# Side-chain changes in a minibinder against a carboxymuconolactone decarboxylase family protein

The target is a carboxymuconolactone decarboxylase family protein from Pseudomonadota.

Target sequence: MTNAIKGVTAMPRIQGKPNVPGSAFRQIIALRPEIAKPWNALDEAMRFTGVLDAGLKEEVRRMVARHSGCLFCASLGAPQDSYDDPRWAAAVAFGKAVATDPTAVSEDDWQALQAHFSDEEIVELTAWIAFMFASEMIGAVMKLEPATPELKTMYTNWIRNGIEKAARAAS

Starting binder sequence: YNFNPEEQAYVDELARAVKAGDLDAFEAAVVAKGDTELTYLAVFELYETLSDDDADTLSDFLKEVFL

Co-folded model of the target and the binder:
């Protein structure tokens, strides 16, 4: 039985800059290079520098993306089902709570966060969540499609190397 | 994945740009090749074969060009 609407799929609302390699997000924000350049620089700084473990920030990103409505962002990796390290469990739970409704972060989530993180770490974590959600609002509004398997593999290798580099610098 | 000779020459061209720290050469090669799937396969191979320092350079280039 043929479905008459099978050929209608979501496409990004804006066609990105032609001949720019990479993700649909990269191609769209490249239409505004004066914004794209500092955006990308801040993204890298937030991911791989600062007082928080870069791997922890990637897990928080994955949880926030799951709750963002950006299919592309969520497709770059799923959060773990659970975390043995209670610092990681608290940070990811906080990311989920903030992404759902920042005005309704529970006292239990907040106290769990304070039990494991300094004020400086909490400020960095909150800024990271806010910045990821800003990128994800763009992806959701633009209706970006999930990453291809090849782009997902490239992202996975890229993030692994960045986390390993950050770990080498801390030692 | 097995690269034919032409594909291997492309991988080697990217590797040379990375080892030289030459972002412009890297990006020009990617754009000239115009083959996104092959480029992602090449990147995977480069992460498997480059030194840590060169892999870090590759990551900087990928952020500038792809991410």
């Amino acid at each position: 039985m043929t479905n008459a609407i099978k050929g209608v799929t979501a496409m990004p609302r804006i066609q990105g800059k032609p001949n720019v390699p990479g993700s649909a997000f990269r191609q769209i924000i490249a239409l505004r290079p004066e914004i794209a350049k500092p955006w990308n620089a801040l993204d890298e700084a937030m991911r791989f520098t600062g007082v928080l473990d870069a791997g922890l920030k990637e897990e928080v990103r994955r949880m926030v993306a799951r709750h963002s409505g950006c299919l592309f962002c969520a497709s770059l990796g799923a959060p773990q089902d659970s975390y043995d390290d209670p610092r990681w469990a608290a940070a990811v739970a906080f990311g989920k709570a903030v992404a759902t409704d920042p005005t309704a972060v529970s006292e239990d989530d907040w106290q769990a966060l304070q039990a494991h993180f300094s004020d400086e770490e909490i400020v960095e974590l909150t800024a990271w969540i806010a910045f990821m959600f800003a990128s994800e609002m763009i992806g959701a509004v633009m209706k970006l499609e999930p990453a291809t398997p090849e782009l997902k593999t490239m992202y996975t290798n890229w993030i692994r190397n960045g986390i390993e580099k950050a770990a080498r610098a801390a030692s | 994945y097995n690269f034919n000779p032409e594909e291997q020459a492309y991988v080697d061209e990217l590797a040379r740009a990375v080892k030289a720290g030459d972002l412009d050469a890297f990006e020009a090669a990617v754009v000239a090749k115009g083959d996104t799937e092959l480029t992602y396969l090449a990147v995977f191979e480069l992460y498997e074969t480059l030194s840590d320092d060169d892999a870090d350079t590759l990551s900087d280039f990928l952020k500038e060009v792809f991410l």

None of these binders has been made or tested; all structures and binding outcomes are computed predictions.

## Phe66→Thr

Each candidate is compared with its parent, the best design so far, which here is the starting binder. In its fourth helix, Phe66 rests against the target's Pro21, Gly22 and Met154 and shares a backbone hydrogen bond with Ser23. Should we worry that Phe66→Thr might wreck binding?

Prediction: Yes, binding is expected to be far worse.

The candidate has no reliable placement on the target. Threonine is short, polar and branched near the backbone, so it probably suits neither this nonpolar patch nor the helix. Phe66 stays.

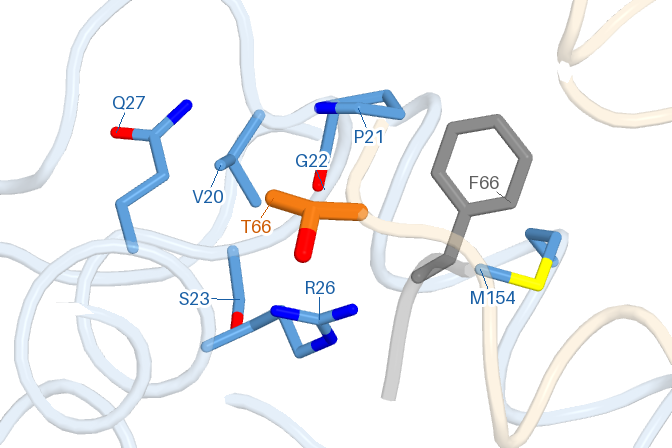
Phe66→Thr laid onto the parent's pose near target Pro21, Gly22, Ser23 and Met154, with the old side chain gray, the new one orange and target residues blue. Only one of the repeated predictions is pictured each time, with dashes for its possible hydrogen bonds; the description keeps to bonds found in a majority of the models.

## Glu37→Tyr

Glu37, in the binder's third helix, lies against the target's Glu150, bringing two negative charges together. Does Glu37→Tyr improve binding?

Prediction: No, it makes computed binding much worse.

No dependable pose emerges, so contacts cannot explain the loss. Tyrosine removes the like charge, but its long aromatic side chain may be too bulky here. The parent stands.

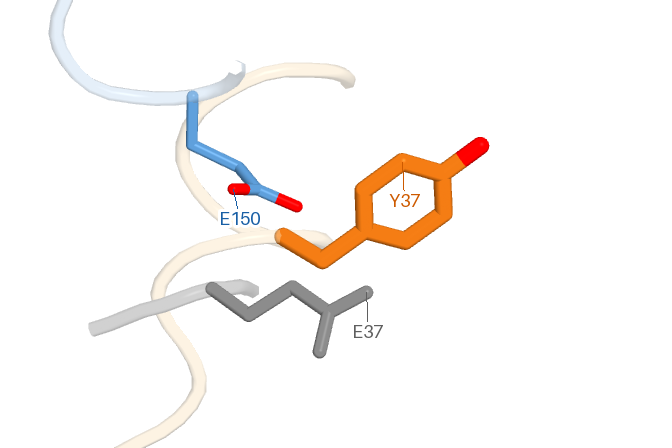
Glu37→Tyr beside target Glu150.

## Ser59→Glu

Ser59, in the binder's fourth helix, hydrogen-bonds to the target's Asn161 and has a backbone hydrogen bond with Trp158. Could you say whether Ser59→Glu is a favorable change?

Prediction: No, it is strongly unfavorable for modelled binding.

The binder can no longer be positioned with confidence. Serine probably fits a tight space where a longer, charged side chain would be crowded and cut off from water. Ser59 is retained.

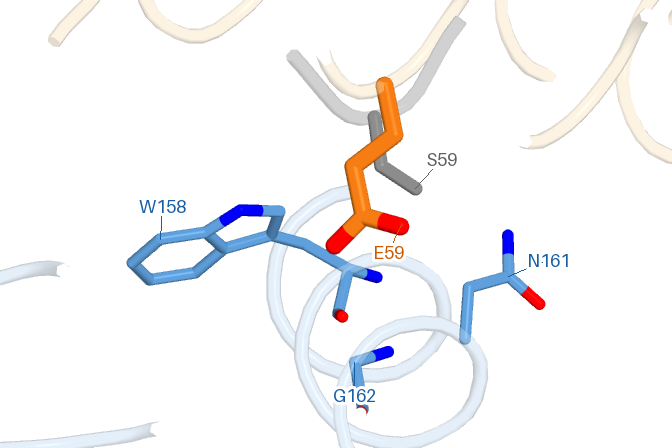
Ser59→Glu with target Trp158, Asn161 and Gly162.

## Phe66→Leu

The parent still holds the ring of Phe66 against the target's Pro21, Gly22 and Met154. Is there reason to fear that Phe66→Leu might ruin binding?

Prediction: No, it should greatly enhance it.

Leu66 keeps contact with target Pro21 and Met154, giving up Gly22 and the backbone bond to Ser23. Elsewhere, binder Glu37 gains a hydrogen bond to target Thr148, binder Leu41 meets target Glu150, and binder Val65 leaves Pro21. A smaller side chain that remains hydrophobic may let the helices settle more closely. This candidate becomes the parent.

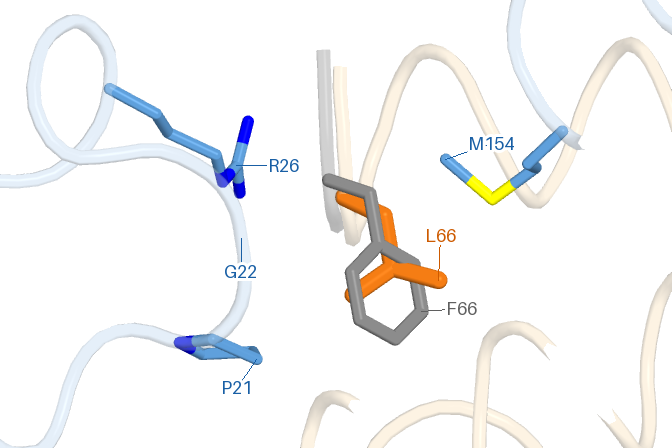
Phe66→Leu among target Pro21, Gly22, Arg26 and Met154.

## Leu67→Met

Leu67, the binder's last residue, sits just beyond the fourth helix and touches the target's Met154 and Trp158. Does Leu67→Met strengthen binding?

Prediction: No, the computed effect is roughly neutral.

Methionine keeps both contacts and reaches target Tyr155, but binder Leu62 and Leu66 lose touch with Met154. The gain and the losses plausibly cancel, and Leu67 stays.

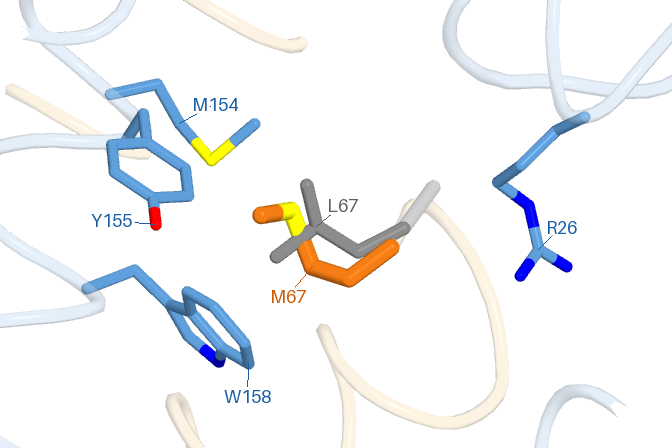
Leu67→Met with target Arg26, Met154, Tyr155 and Trp158.

## Thr36→Asn

Thr36, in the binder's third helix, leans on the target's Gly22. Would you call Thr36→Asn favorable for binding?

Prediction: Yes, it is expected to be favorable.

Asn36 still touches Gly22 and adds a hydrogen bond to its backbone. Glycine leaves its main chain accessible, and asparagine's amide seems to have the reach to use it. The change is carried forward.

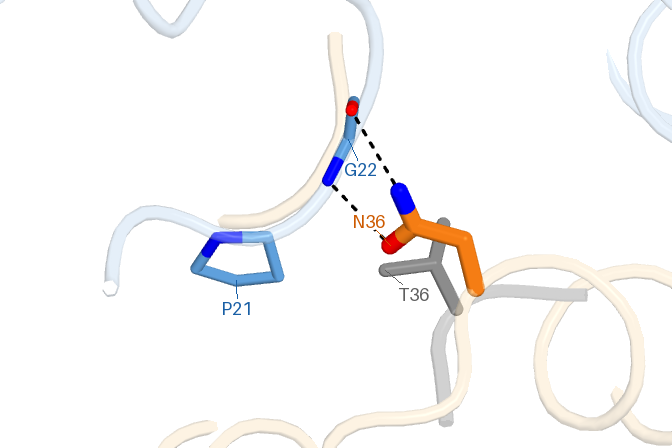
Thr36→Asn beside target Pro21 and Gly22.

## Leu62→Val

From the binder's fourth helix, Leu62 contacts the target's Met154 and Trp158. Should we be concerned that Leu62→Val might spoil binding?

Prediction: No, it seems to leave modelled binding alone.

Valine touches the same two residues, suggesting that a smaller hydrophobic group is enough. Binder Gly34 and Asp35 also gain a backbone hydrogen bond and a salt bridge, respectively, with target Lys6, without a net benefit. Leu62 remains.

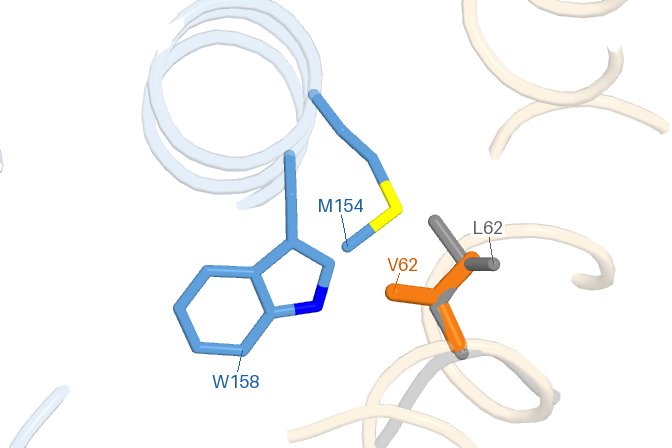
Leu62→Val against target Met154 and Trp158.

## Val65→Met

Val65, near the end of the binder's fourth helix, has a backbone hydrogen bond with the target's Arg26. Does Val65→Met improve binding?

Prediction: No, expected binding falls sharply.

The candidate finds no convincing pose. Methionine offers the same backbone, so the old contact does not explain this; perhaps the longer side chain disturbs how the helix end sits. The parent keeps Val65.

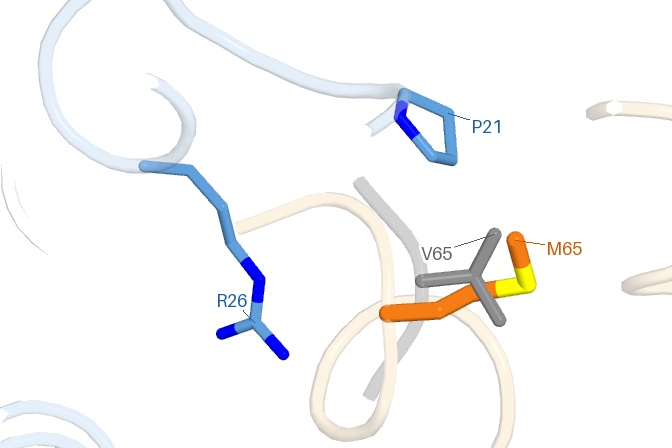
Val65→Met near target Pro21 and Arg26.

## Lys63→Arg

Lys63, in the binder's fourth helix, forms a salt bridge with the target's Asp43 and lies along Trp158. May I ask whether Lys63→Arg is favorable?

Prediction: It is neutral, neither helping nor harming computed binding.

Arginine preserves both interactions and adds a hydrogen bond to the backbone of target Asn40. A positive charge on a long side chain, which both residues provide, is probably what counts. Lys63 stays.

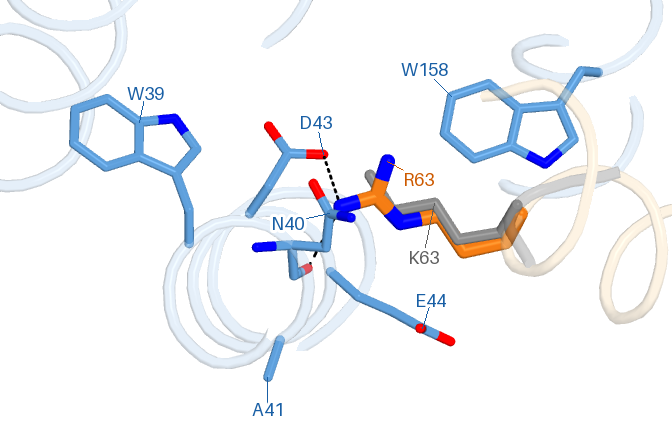
Lys63→Arg with target Asn40, Asp43, Glu44 and Trp158.

## Phe44→Asn

Phe44, in the binder's third helix, rests on the target's Thr153. Should we worry that Phe44→Asn might wreck binding?

Prediction: No, it is expected to enhance it.

Asn44 touches target Thr153 and Met154, and hydrogen-bonds to Asn157 and to the backbones of Glu150 and Met154. An amide can both donate and accept hydrogen bonds, which likely suits this partly polar stretch of target helix better than a nonpolar ring. This candidate is the new parent.

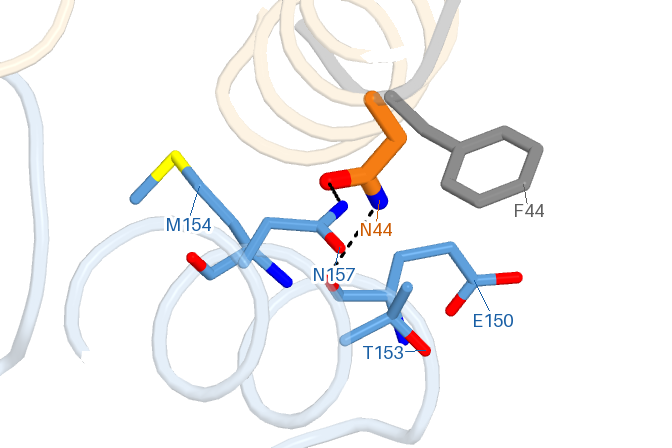
Phe44→Asn with target Glu150, Thr153, Met154 and Asn157.

## Glu37→Gln

In this parent, Glu37 hydrogen-bonds to the target's Thr148 while remaining close to its negatively charged Glu150. Does Glu37→Gln improve binding?

Prediction: No, modelled binding is about the same.

Glutamine keeps the bond to Thr148 and replaces the like-charge pairing with a hydrogen bond to Glu150. The contacts look better than the outcome, perhaps because water already softens the repulsion. The change is set aside.

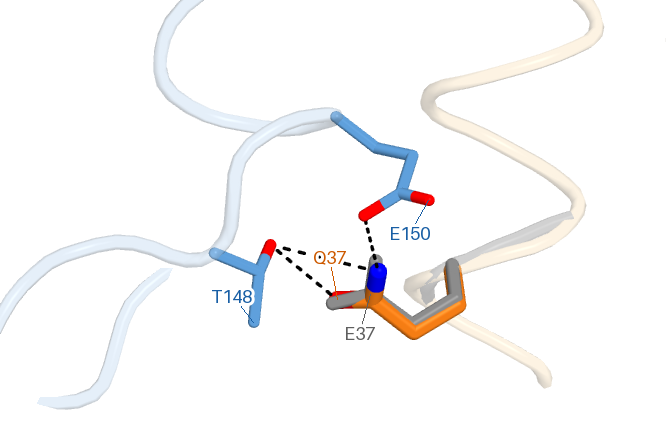
Glu37→Gln beside target Thr148 and Glu150.

## Glu64→Arg

Glu64, in the binder's fourth helix, has a backbone hydrogen bond with the target's Arg26 and sits near the like charge of target Glu44. Could you say whether Glu64→Arg favors binding?

Prediction: It should be neither favorable nor harmful.

Arg64 only grazes Arg26. Relief from the repulsion may be offset by the lost hydrogen bond, and Glu64 is retained.

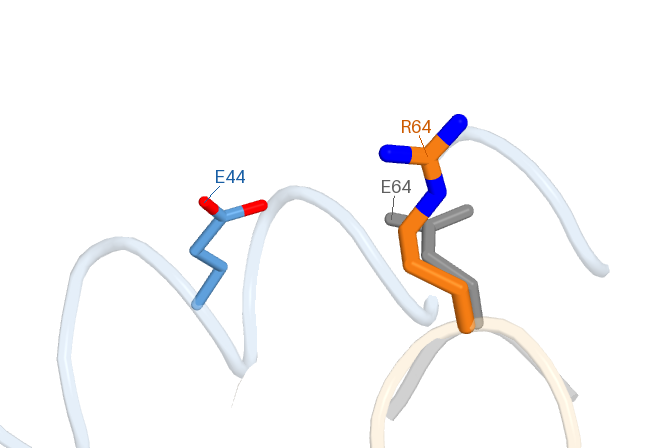
Glu64→Arg near target Glu44.

## Glu37→His

Binder Glu37 still bonds to the target's Thr148, with Glu150 close by. Need we fear that Glu37→His might ruin binding?

Prediction: No, computed binding seems undisturbed.

Histidine rests against Glu150 and gives up the bond to Thr148. Together with glutamine, this suggests that neither the charge nor that bond is essential. The poorly tolerated tyrosine is larger, though its parent also differs. Glu37 stays.

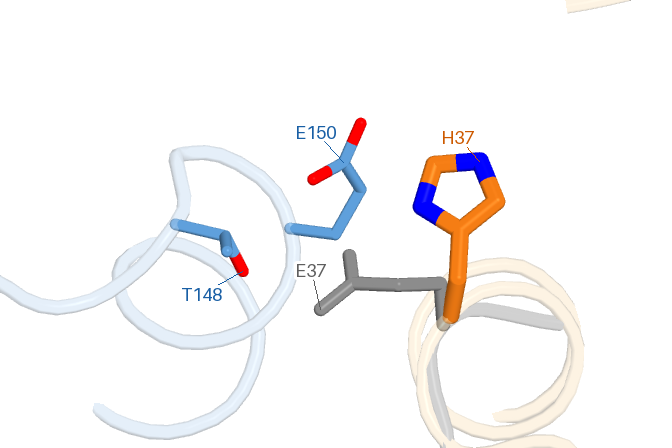
Glu37→His with target Thr148 and Glu150.

## Val31→Trp

Val31, in the binder's second helix, touches Pro21 in a target loop. Does Val31→Trp strengthen binding?

Prediction: No, the expected effect is roughly neutral.

Tryptophan spreads across target Asn19, Val20 and Pro21, while binder Lys63 loses its packing against target Asp43. Covering more of a possibly mobile loop may be worth little. The parent is unchanged.

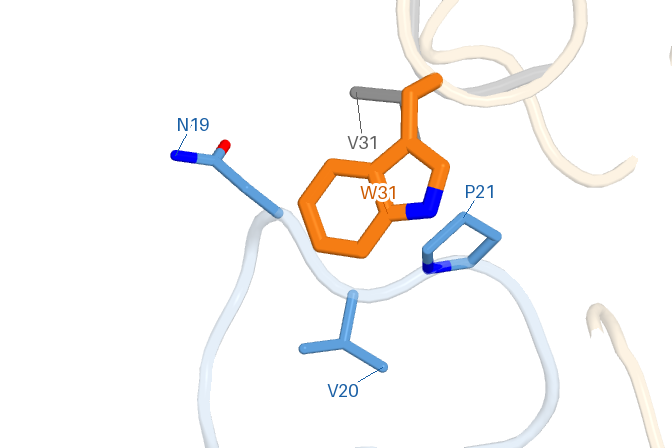
Val31→Trp along target Asn19, Val20 and Pro21.

## Asp52→Gly

Asp52, early in the binder's fourth helix, makes only glancing contact with the target's Arg168. Would you judge Asp52→Gly a favorable change?

Prediction: It is neutral for modelled binding.

Glycine makes no lasting contact with the target. The aspartate probably contributes little at this edge of the interface, but with nothing gained, it stays.

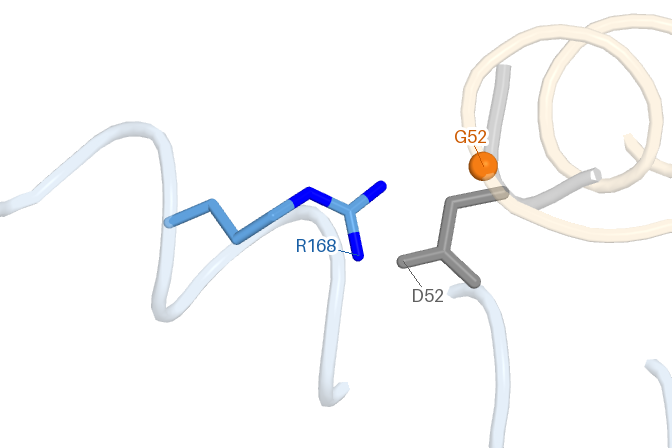
Asp52→Gly near target Arg168.

## Leu66→Gln

Binder Leu66 nestles against the target's Pro21 and Met154. Should we worry that Leu66→Gln might spoil binding?

Prediction: Yes, binding is predicted to worsen greatly.

Gln66 holds no consistent contact with the target, and the binder shifts. Its Val31, Leu62 and Lys63 lose their packing against target Pro21, Met154 and Asp43, respectively. Glutamine is close to leucine in size, so polarity is the likely problem, in keeping with the threonine result. Leu66 is kept.

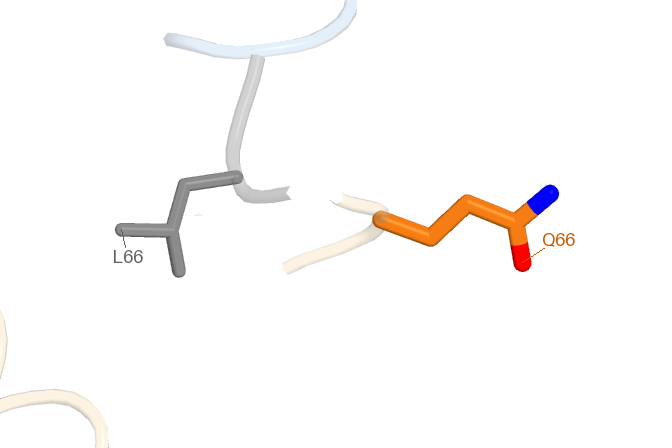
Leu66→Gln with the parent laid onto the new pose and no target residue close enough to be drawn.

## Asp56→Trp

Asp56, in the binder's fourth helix, hydrogen-bonds to the target's Asn161, touches Lys165 and forms a salt bridge with Arg168. Does Asp56→Trp improve binding?

Prediction: No, computed binding stays roughly level.

Tryptophan loses both polar links but lies against Lys165 and Arg168. Packing a broad ring against these long, positive side chains may make up the difference. Asp56 remains.

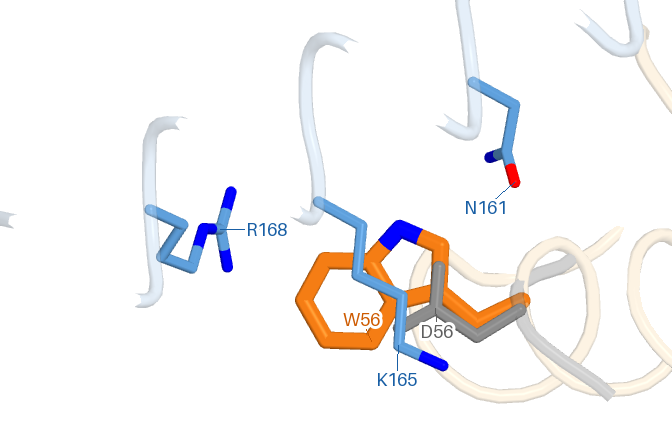
Asp56→Trp with target Asn161, Lys165 and Arg168.

## What the predictions favor

The best design overall carries Phe66→Leu, Thr36→Asn and Phe44→Asn. Its predicted binding is far better than that of the starting binder, and its interface is modelled with confidence.

Final binder sequence: YNFNPEEQAYVDELARAVKAGDLDAFEAAVVAKGDNELTYLAVNELYETLSDDDADTLSDFLKEVLL

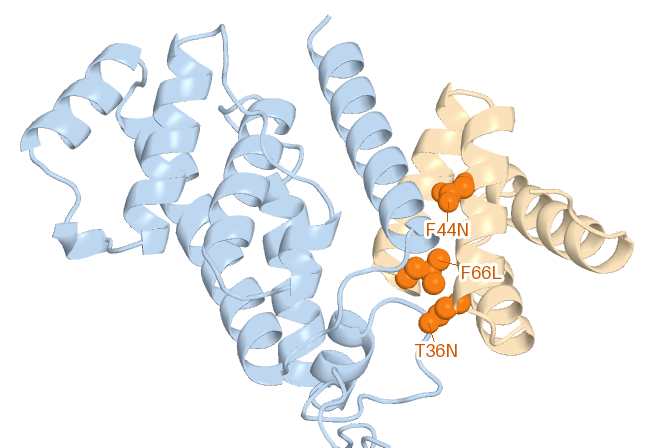
The whole final complex, with the target pale blue, the binder pale orange and the changed side chains Asn36, Asn44 and Leu66 as orange spheres.

The predictions favor a hydrophobic core over the target's Pro21, Met154 and Trp158, supplied by binder Tyr40, Val43, Leu62, Leu66 and Leu67. Position 66 is especially selective: leucine does far better than phenylalanine, and both polar replacements do far worse than their parents. Positions 62 and 67 each tolerate another hydrophobic residue.

Around that core, they favor compact polar side chains on the binder: asparagine at 36 and 44 to reach the target's backbone, and serine at 59 to bond with target Asn161. At binder position 63, either lysine or arginine can pair with target Asp43.

Besides polar residues at binder position 66, the predictions argue against glutamate at 59, methionine at 65 and, at least in the starting binder, tyrosine at 37. Extra contacts at 31 and removal of like charges at 37 or 64 bring no clear predicted gain, so fitting the core and placing hydrogen bonds beside it appear to matter more.